The target is a histidine phosphotransfer (Hpt) domain-containing protein from Nitrospira sp.; domains of this family pass phosphoryl groups along bacterial signalling pathways. The sequence used here may be one domain of a longer protein.

Target sequence: MSDMAPVTSSCGAGPIVVLVDSAFEPLIPKFMANRNKELATMTEALATSDFATIRQLAHGMKGVSGSYGFHAMTTIAGRMEEAAKVANGTSIRQDLLELASYLTRVEITYE

The site is mostly helical. One stretch supplies Asn36, Leu39, Ala40, Thr43 and Glu44, another runs from Arg93 through Leu96, Leu97, Ala100, Ser101, Leu103 and Thr104 to Arg105, and a loop adds Gly12 and Ala13. It therefore offers greasy patches, small residues, polar groups and a few charges.

The binder is a nanobody, a single antibody domain with three variable loops, CDR1 to CDR3. Both chains are numbered sequentially as shown, not by an antibody scheme.

Starting design: EVQLVESGGGLVQAGGSLRLSCVASGIPLSKHIMAWYRQPPGNERDWVATIAVELTVYADSVKGRFTVSRDNAKNTLYLQMNSLEPEDTATYYCWDNQNMIWGQGTLVTVSS

In silico complex, binder last:
Amino acid sequence: MSDMAPVTSSCGAGPIVVLVDSAFEPLIPKFMANRNKELATMTEALATSDFATIRQLAHGMKGVSGSYGFHAMTTIAGRMEEAAKVANGTSIRQDLLELASYLTRVEITYE
Amino acid sequence: EVQLVESGGGLVQAGGSLRLSCVASGIPLSKHIMAWYRQPPGNERDWVATIAVELTVYADSVKGRFTVSRDNAKNTLYLQMNSLEPEDTATYYCWDNQNMIWGQGTLVTVSS
């Protein structure tokens, strides 16, 4: 039984499929807009070493993304929250790069 | 009305360079998450690069050869493509992740 999961830092070109309950479809534009704003805010916060802001936003992103079925986002945000707790700016930057590619590559399928 | 218009595509020899432009109208692009995609002939659209604030991230196949940038004063997103290979032949599209809109595309053909 293999428990290796090699999806921790992929920069491939293919779509990232997310299955979302169709009841959430009207909420998805605002959900995504909020995630885009959070990415921008955390990116600016990293430039000024404001790890408290990054920790708070990553914590919130982790909580809300799982409810909508965006499980990879939950994983990225969780790593970023932990990195912010120890002021690991290098790790946070890598997580923000992964999040940026994720947000533009995600393809939503409603079910 | 919000529109994205790509330009700068054309025929280029392998090893050459091109710069693509994506001009937005109807919206300011500053702080938008923007991306470049490409669709090779007969294939699906593939992600190329994303720009978010000052962060830039690239697909492995173009890393080190392509650079995305934006000029907020001109409301324009750029893709500088260097060391072009025949495998880069595609229609290139820009994408605004906030408005969820595509441009019309610009064709790049790389010949050997």

Structures and binding effects alike come from a prediction model, not from laboratory tests. Each trial is compared with the template, the best design so far, which is at first the starting design.

What happens when a positive charge replaces a greasy side chain in the first trial, Leu55→Lys? The binder's Leu55, in CDR2, packs against the target's Thr43, Leu96 and Leu97. The edit is predicted to be severely damaging, and the template stays as it is. The model finds no placement it trusts, so no new contacts can be read. A likely reason is that a charged side chain is costly to bury beside two leucines.

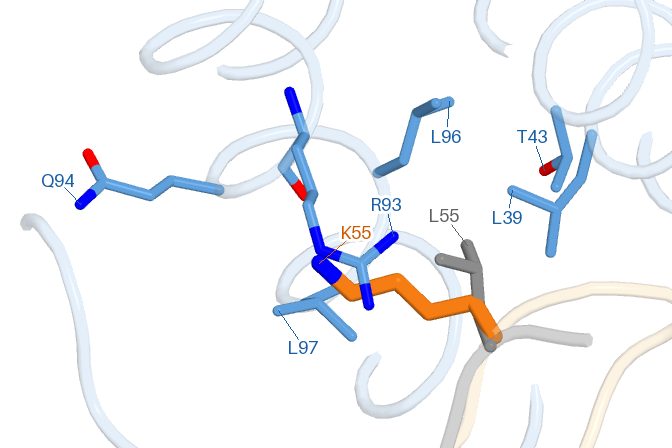
Leu55→Lys laid onto the earlier pose, with the old side chain gray, the new one orange, and the target's Thr43, Arg93, Leu96 and Leu97 among the residues in blue. Dashes in these pictures mark polar contacts in a single prediction; the text goes by what most predictions agree on, which may be fewer bonds.

How much does the side chain at position 50 matter? The trial is Thr50→Gly, also in CDR2. The binder's Thr50 packs on the target's Ala100 and Thr104 and hydrogen-bonds to Thr104. The edit comes out behind in the prediction, so Thr50 is kept. Gly50 only grazes Thr104, and the binder shifts: Ile33 gains Leu103 and Thr104, while Lys31 loses its salt bridge with Glu44 and Trp47 its packing on Ala13 and Ser101. Glycine has no side chain to replace the lost packing and hydrogen bond, which probably contributes.

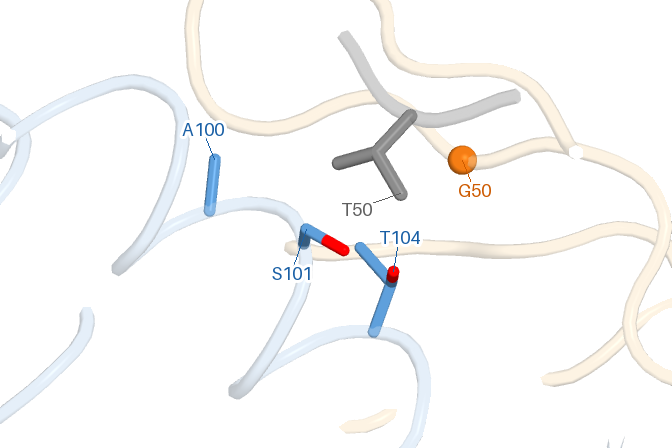
Thr50→Gly beside the target's Ala100, Ser101 and Thr104.

Can CDR2 take two new charges at once, Ala52→Arg and Tyr58→Asp? The binder's Ala52 packs on the target's Leu39, while Tyr58 makes only slight contact with Cys11. The pair is predicted to be strongly damaging, and the template is unchanged. No reliable pose emerges. Arginine is much larger than alanine and charged, which may suit the surroundings of Leu39 poorly, but the trial cannot divide the blame between the edits.

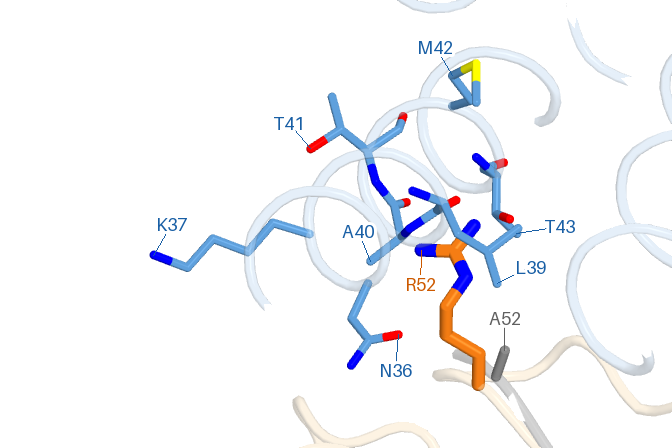
Ala52→Arg laid onto the earlier pose, near the target's Asn36, Leu39, Ala40 and Thr43.

What if Leu55→Pro in CDR2 is joined by Gln98→His in CDR3? Leu55 packs on the target's Thr43, Leu96 and Leu97, and Gln98 on Asn36. The double edit comes out far behind in the prediction and is dropped. Again the model offers no dependable placement. Proline is smaller than leucine and stiffens the backbone, a plausible cause, though the histidine's share remains unknown.

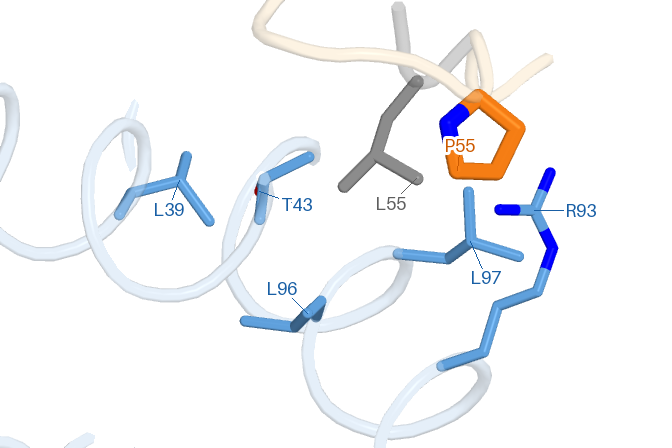
Leu55→Pro laid onto the earlier pose, with the target's Leu39, Thr43, Arg93, Leu96 and Leu97.

Does a large aromatic at one CDR2 position make up for a polar residue at another? The trial combines Ala52→Tyr with Leu55→Asn. The binder's Ala52 sits on the target's Leu39; Leu55 covers Thr43, Leu96 and Leu97. The prediction puts this pair well behind, and the template carries on without it. The new contacts cannot be trusted. Asparagine is more polar than leucine and so a weaker partner for greasy neighbours, but the tyrosine may be at fault too.

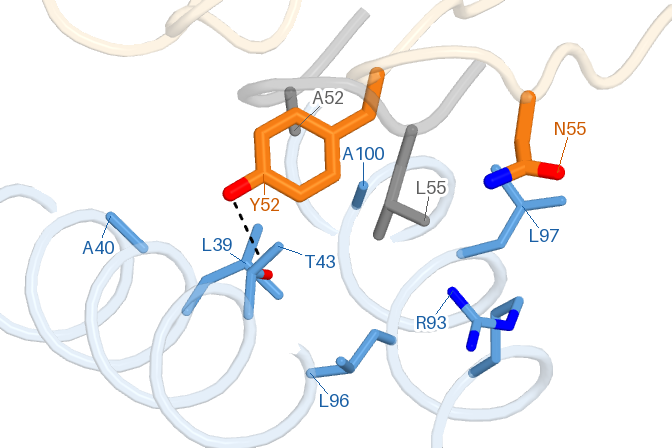
Ala52→Tyr and Leu55→Asn near the target's Leu39, Ala40, Thr43, Leu96, Leu97 and Ala100.

Is threonine, similar in size to valine but more polar, an adequate stand-in at position 53? In the trial Val53→Thr, the old CDR2 residue packs on the target's Ala40 and Thr43. The edit is predicted to be highly damaging, and Val53 remains. Thr53 keeps Ala40 but loses its packing on Thr43. The added polarity may weaken a greasy contact, yet one lost contact hardly accounts for so large a drop.

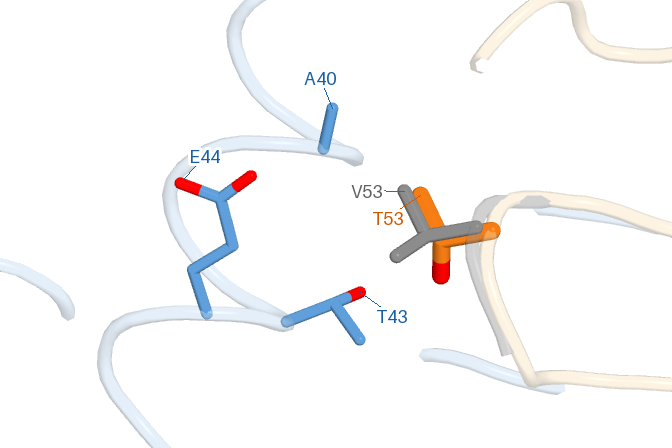
Val53→Thr beside the target's Ala40, Thr43 and Glu44.

What follows when neighbours in CDR2 change together, Glu54→Leu and Leu55→Pro? The binder's Glu54 packs on the target's Thr43 and forms a salt bridge with Arg93, while Leu55 packs on Thr43, Leu96 and Leu97. Together the edits come out far behind in the prediction, leaving the template alone. There is no confident view of the new interface. Leucine cannot form the salt bridge that glutamate makes, a likely part of the cost, but the proline is changed at the same time.

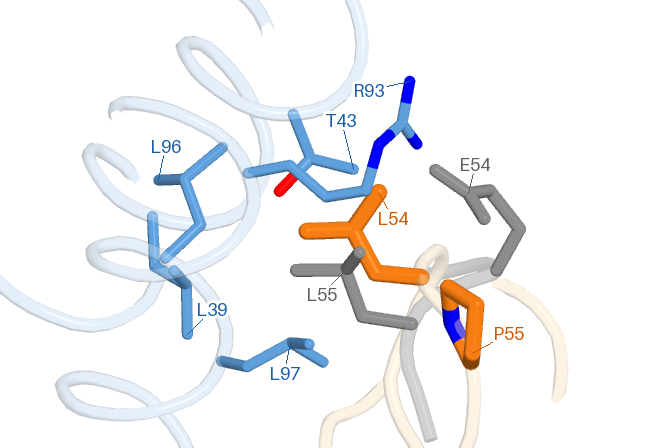
Leu55→Pro and Glu54→Leu near the target's Leu39, Thr43, Arg93, Leu96 and Leu97.

How does the design respond to Ile33→Tyr in CDR1 together with Glu54→Arg in CDR2? The binder's Ile33 packs on the target's Asn36 and Leu39; Glu54 packs on Thr43 and pairs with Arg93. This combination is predicted to be very damaging and is not carried forward. The model cannot settle the pose. Arg54 would put a positive charge where a negative one faced the target's Arg93, so repulsion is a reasonable suspicion, with the effect of Tyr33 left unseparated.

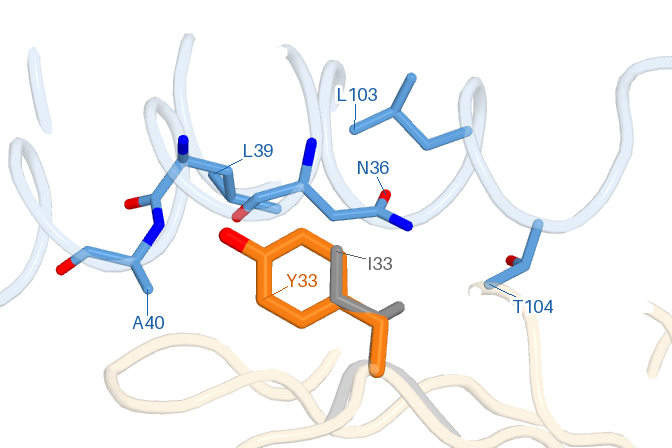
Ile33→Tyr laid onto the earlier pose, near the target's Asn36, Leu39, Leu103 and Thr104.

Can an edit matter where the binder has no steady contact with the target? The trial is Met100→Lys in CDR3, and Met100 touches nothing consistently. The edit comes out ahead in the prediction, and Lys100 joins the template. The new side chain has no steady contact either. Elsewhere, Lys31 loses its salt bridge with Glu44, and both Ile33 and Ala52 lose their packing on Leu39. Nothing in these contacts explains the gain.

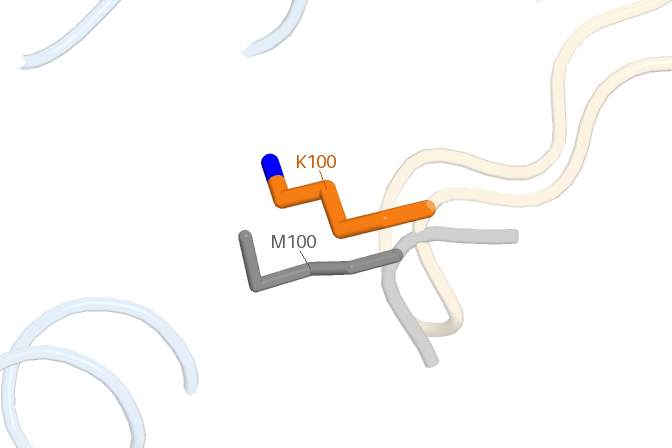
Met100→Lys, with no target residue close enough to be drawn.

What does a modest increase in greasy bulk do at position 52? The trial is Ala52→Val. In the current template, the binder's Ala52 only brushes the target's Leu39 and Ala100. The edit is predicted to be advantageous, and Val52 is carried forward. It packs on Leu39 and Ala40. The binder also shifts, so that Val53 reaches Glu44, Leu55 reaches Arg93 and Asn97 hydrogen-bonds to Asn36, while Glu54 loses Thr43. Valine's extra greasy surface probably helps.

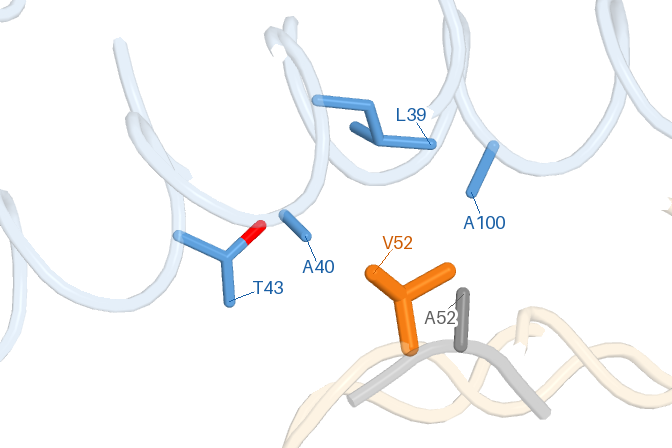
Ala52→Val beside the target's Leu39, Ala40, Thr43 and Ala100.

Does it matter which positive residue occupies position 100? Here the edit is Lys100→Arg, in CDR3, where the lysine has no steady partner on the target. It is predicted to be tolerated, with about the same result, and the template keeps Lys100. Arg100 makes no steady contact either. Both side chains are positively charged, which may be why they are interchangeable.

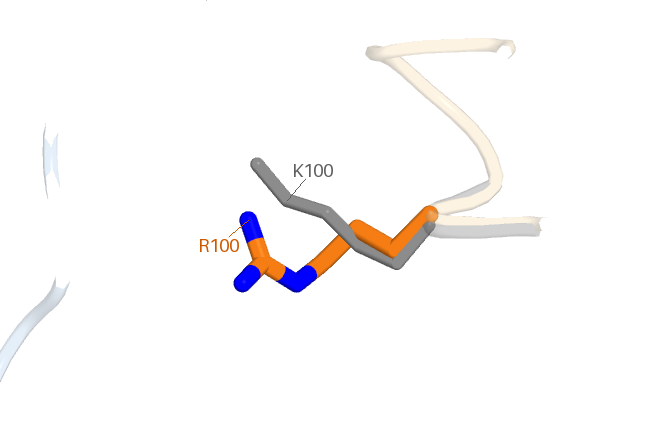
Lys100→Arg, with no target residue near enough to be drawn.

How particular is CDR1 about the shape of a greasy side chain? The trial is Ile33→Leu, where the binder's Ile33 packs on the target's Asn36 and Leu39. The prediction is essentially level, so the template keeps Ile33. Leu33 holds Leu39, gives up Asn36 and picks up Ala100, Leu103 and Thr104. Lys31 also regains its salt bridge with Glu44. The two side chains are equally greasy and similar in size, which fits the even result.

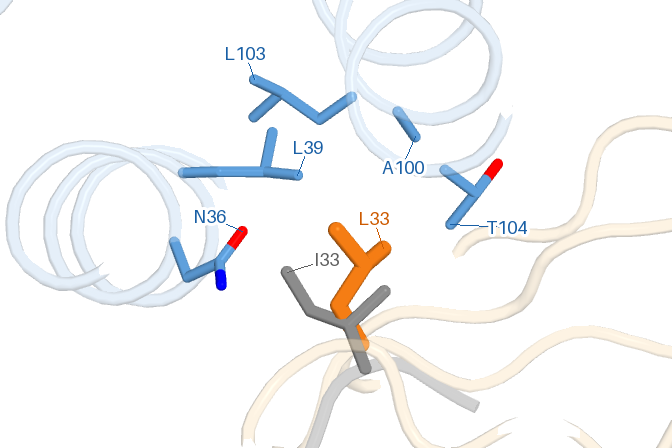
Ile33→Leu among the target's Asn36, Leu39, Ala100, Leu103 and Thr104.

What do Thr56→Arg in CDR2 and Gln98→Asn in CDR3 do together? The binder's Thr56 lightly touches the target's Leu97, and Gln98 lightly touches Asn36. The pair comes out ahead in the prediction, and both edits enter the template. Arg56 still only grazes Leu97, whereas Asn98 packs on Asn36. With a shift in pose, Lys31 forms its salt bridge with Glu44 and Ile33 gains Leu103, while Thr50 loses its packing on Thr104 and Leu55 its packing on Thr43. Closer packing by Asn98 may contribute, but the trial does not show which edit matters.

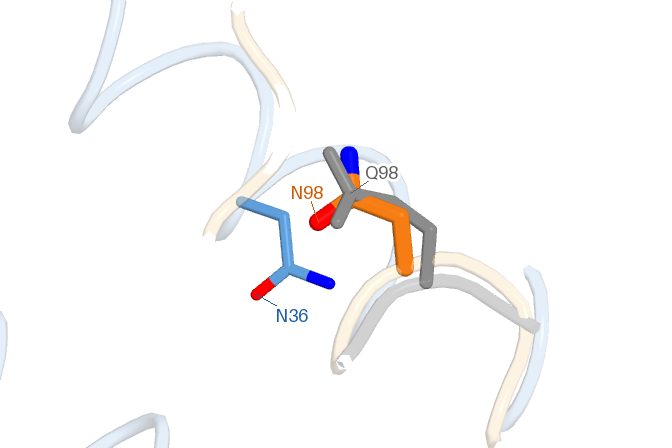
Gln98→Asn beside the target's Asn36.

Would a large aromatic with its own hydroxyl group serve at position 50? The trial is Thr50→Tyr. The binder's Thr50 packs on the target's Ala100 and hydrogen-bonds to Thr104. The edit is predicted to be severely damaging, and Thr50 stays. Tyr50 packs on Ala100 and Ser101 and hydrogen-bonds to the backbone of Leu97, but the pose moves: Tyr37 loses its contacts with Thr104, and Ile33 loses Asn36. Tyrosine's bulk probably pushes established contacts apart.

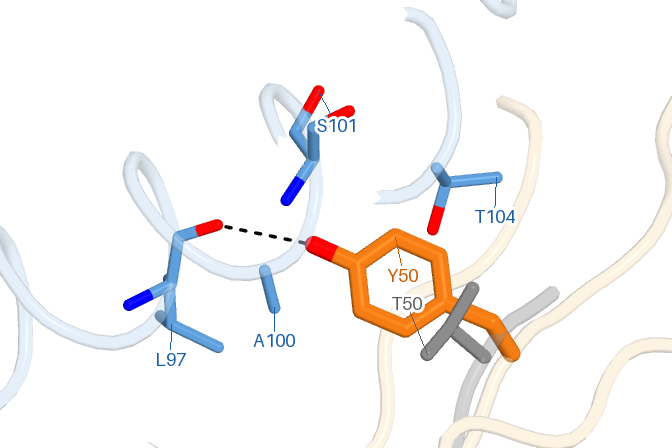
Thr50→Tyr near the target's Leu97, Ala100, Ser101 and Thr104.

If valine fits at position 52, what does a much larger residue do there? In Val52→Tyr, the old side chain packs on the target's Leu39 and Ala40. The edit comes out behind in the prediction, so Val52 is retained. Tyr52 keeps both contacts, adds packing on Asn36 and hydrogen-bonds to that residue's backbone. Yet Lys31 loses its salt bridge with Glu44, Ile33 loses Leu39 and Val53 loses Glu44. The larger ring may gain its own contacts at its neighbours' expense.

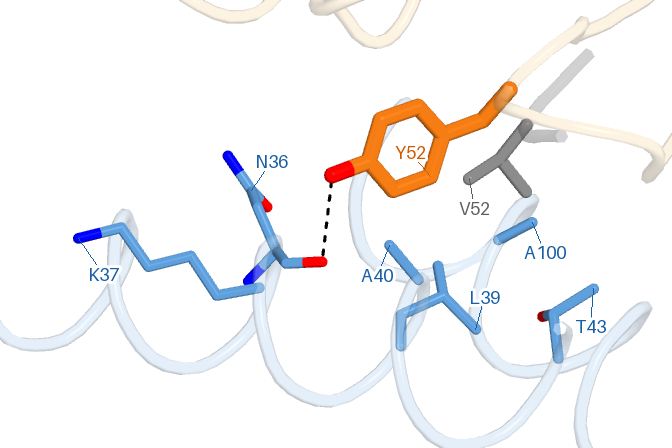
Val52→Tyr near the target's Asn36, Leu39, Ala40, Thr43 and Ala100.

Does position 56 distinguish between two positive side chains? The trial is Arg56→Lys, and the binder's Arg56 barely meets the target's Leu97. The edit is predicted to be tolerated, with no real change, and Arg56 stays in the template. Lys56 makes the same faint contact. The shared charge may explain the match, though this says nothing about whether Arg56 improves on the earlier threonine.

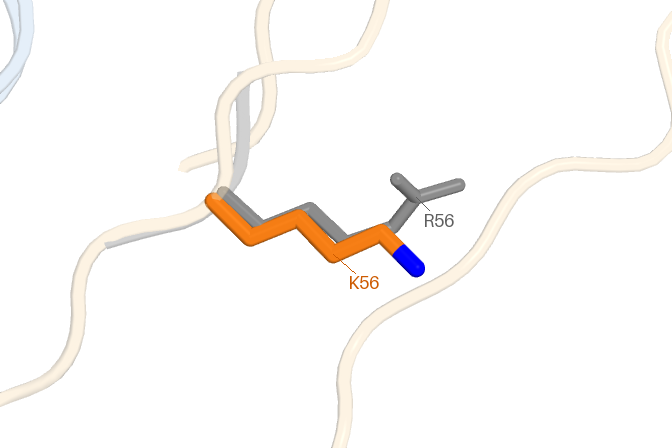
Arg56→Lys, with no target residue close enough to be drawn.

The overall best is the template that emerges from the paired trial of Thr56→Arg and Gln98→Asn. It also carries Met100→Lys and Ala52→Val, and it comes out far ahead of the starting design in the prediction.

Final design: EVQLVESGGGLVQAGGSLRLSCVASGIPLSKHIMAWYRQPPGNERDWVATIVVELRVYADSVKGRFTVSRDNAKNTLYLQMNSLEPEDTATYYCWDNNNKIWGQGTLVTVSS

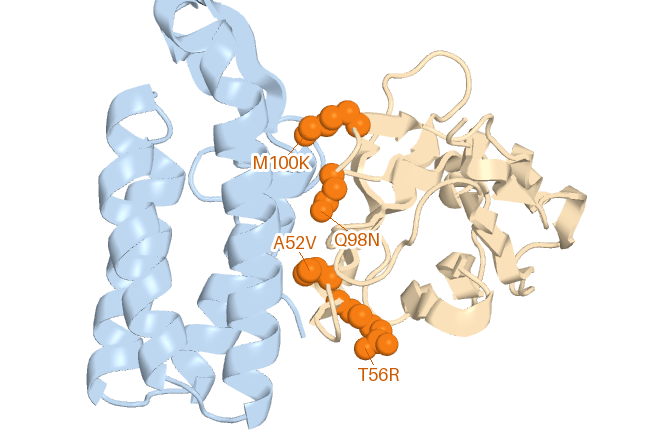
The whole final complex, with the target pale blue, the binder pale orange, and the side chains that differ from the start shown as orange spheres.

What, then, does this target want from a binder? The predictions favor a greasy, well-fitted CDR2. Position 55 suits leucine, against the target's Arg93, Leu96 and Leu97; lysine there is strongly disfavored, and proline and asparagine fail only in company with other edits. Position 53 favors valine over threonine. Position 52 favors valine over both smaller alanine and larger tyrosine. Position 50 favors threonine, which is big enough to pack and hydrogen-bond yet small enough to leave its neighbours in place.

In CDR1, position 33 accepts isoleucine or leucine; tyrosine is tried only alongside another edit. In CDR3, asparagine at 98 packs on the target's Asn36, but its benefit is not separated from that of Arg56. A positive charge at position 100 is favored over methionine, for reasons the contacts do not reveal. Tyr37, Trp47 and Asn97 also hold the predicted interface, though no trial tests them.

The predictions advise against placing a charge at position 55, trimming position 50 to glycine, or forcing large aromatics into positions 50 and 52. The value of Glu54 remains open, since it changes only in pairs. Extra contacts at one residue are no guarantee of a better predicted binder if its neighbours lose theirs.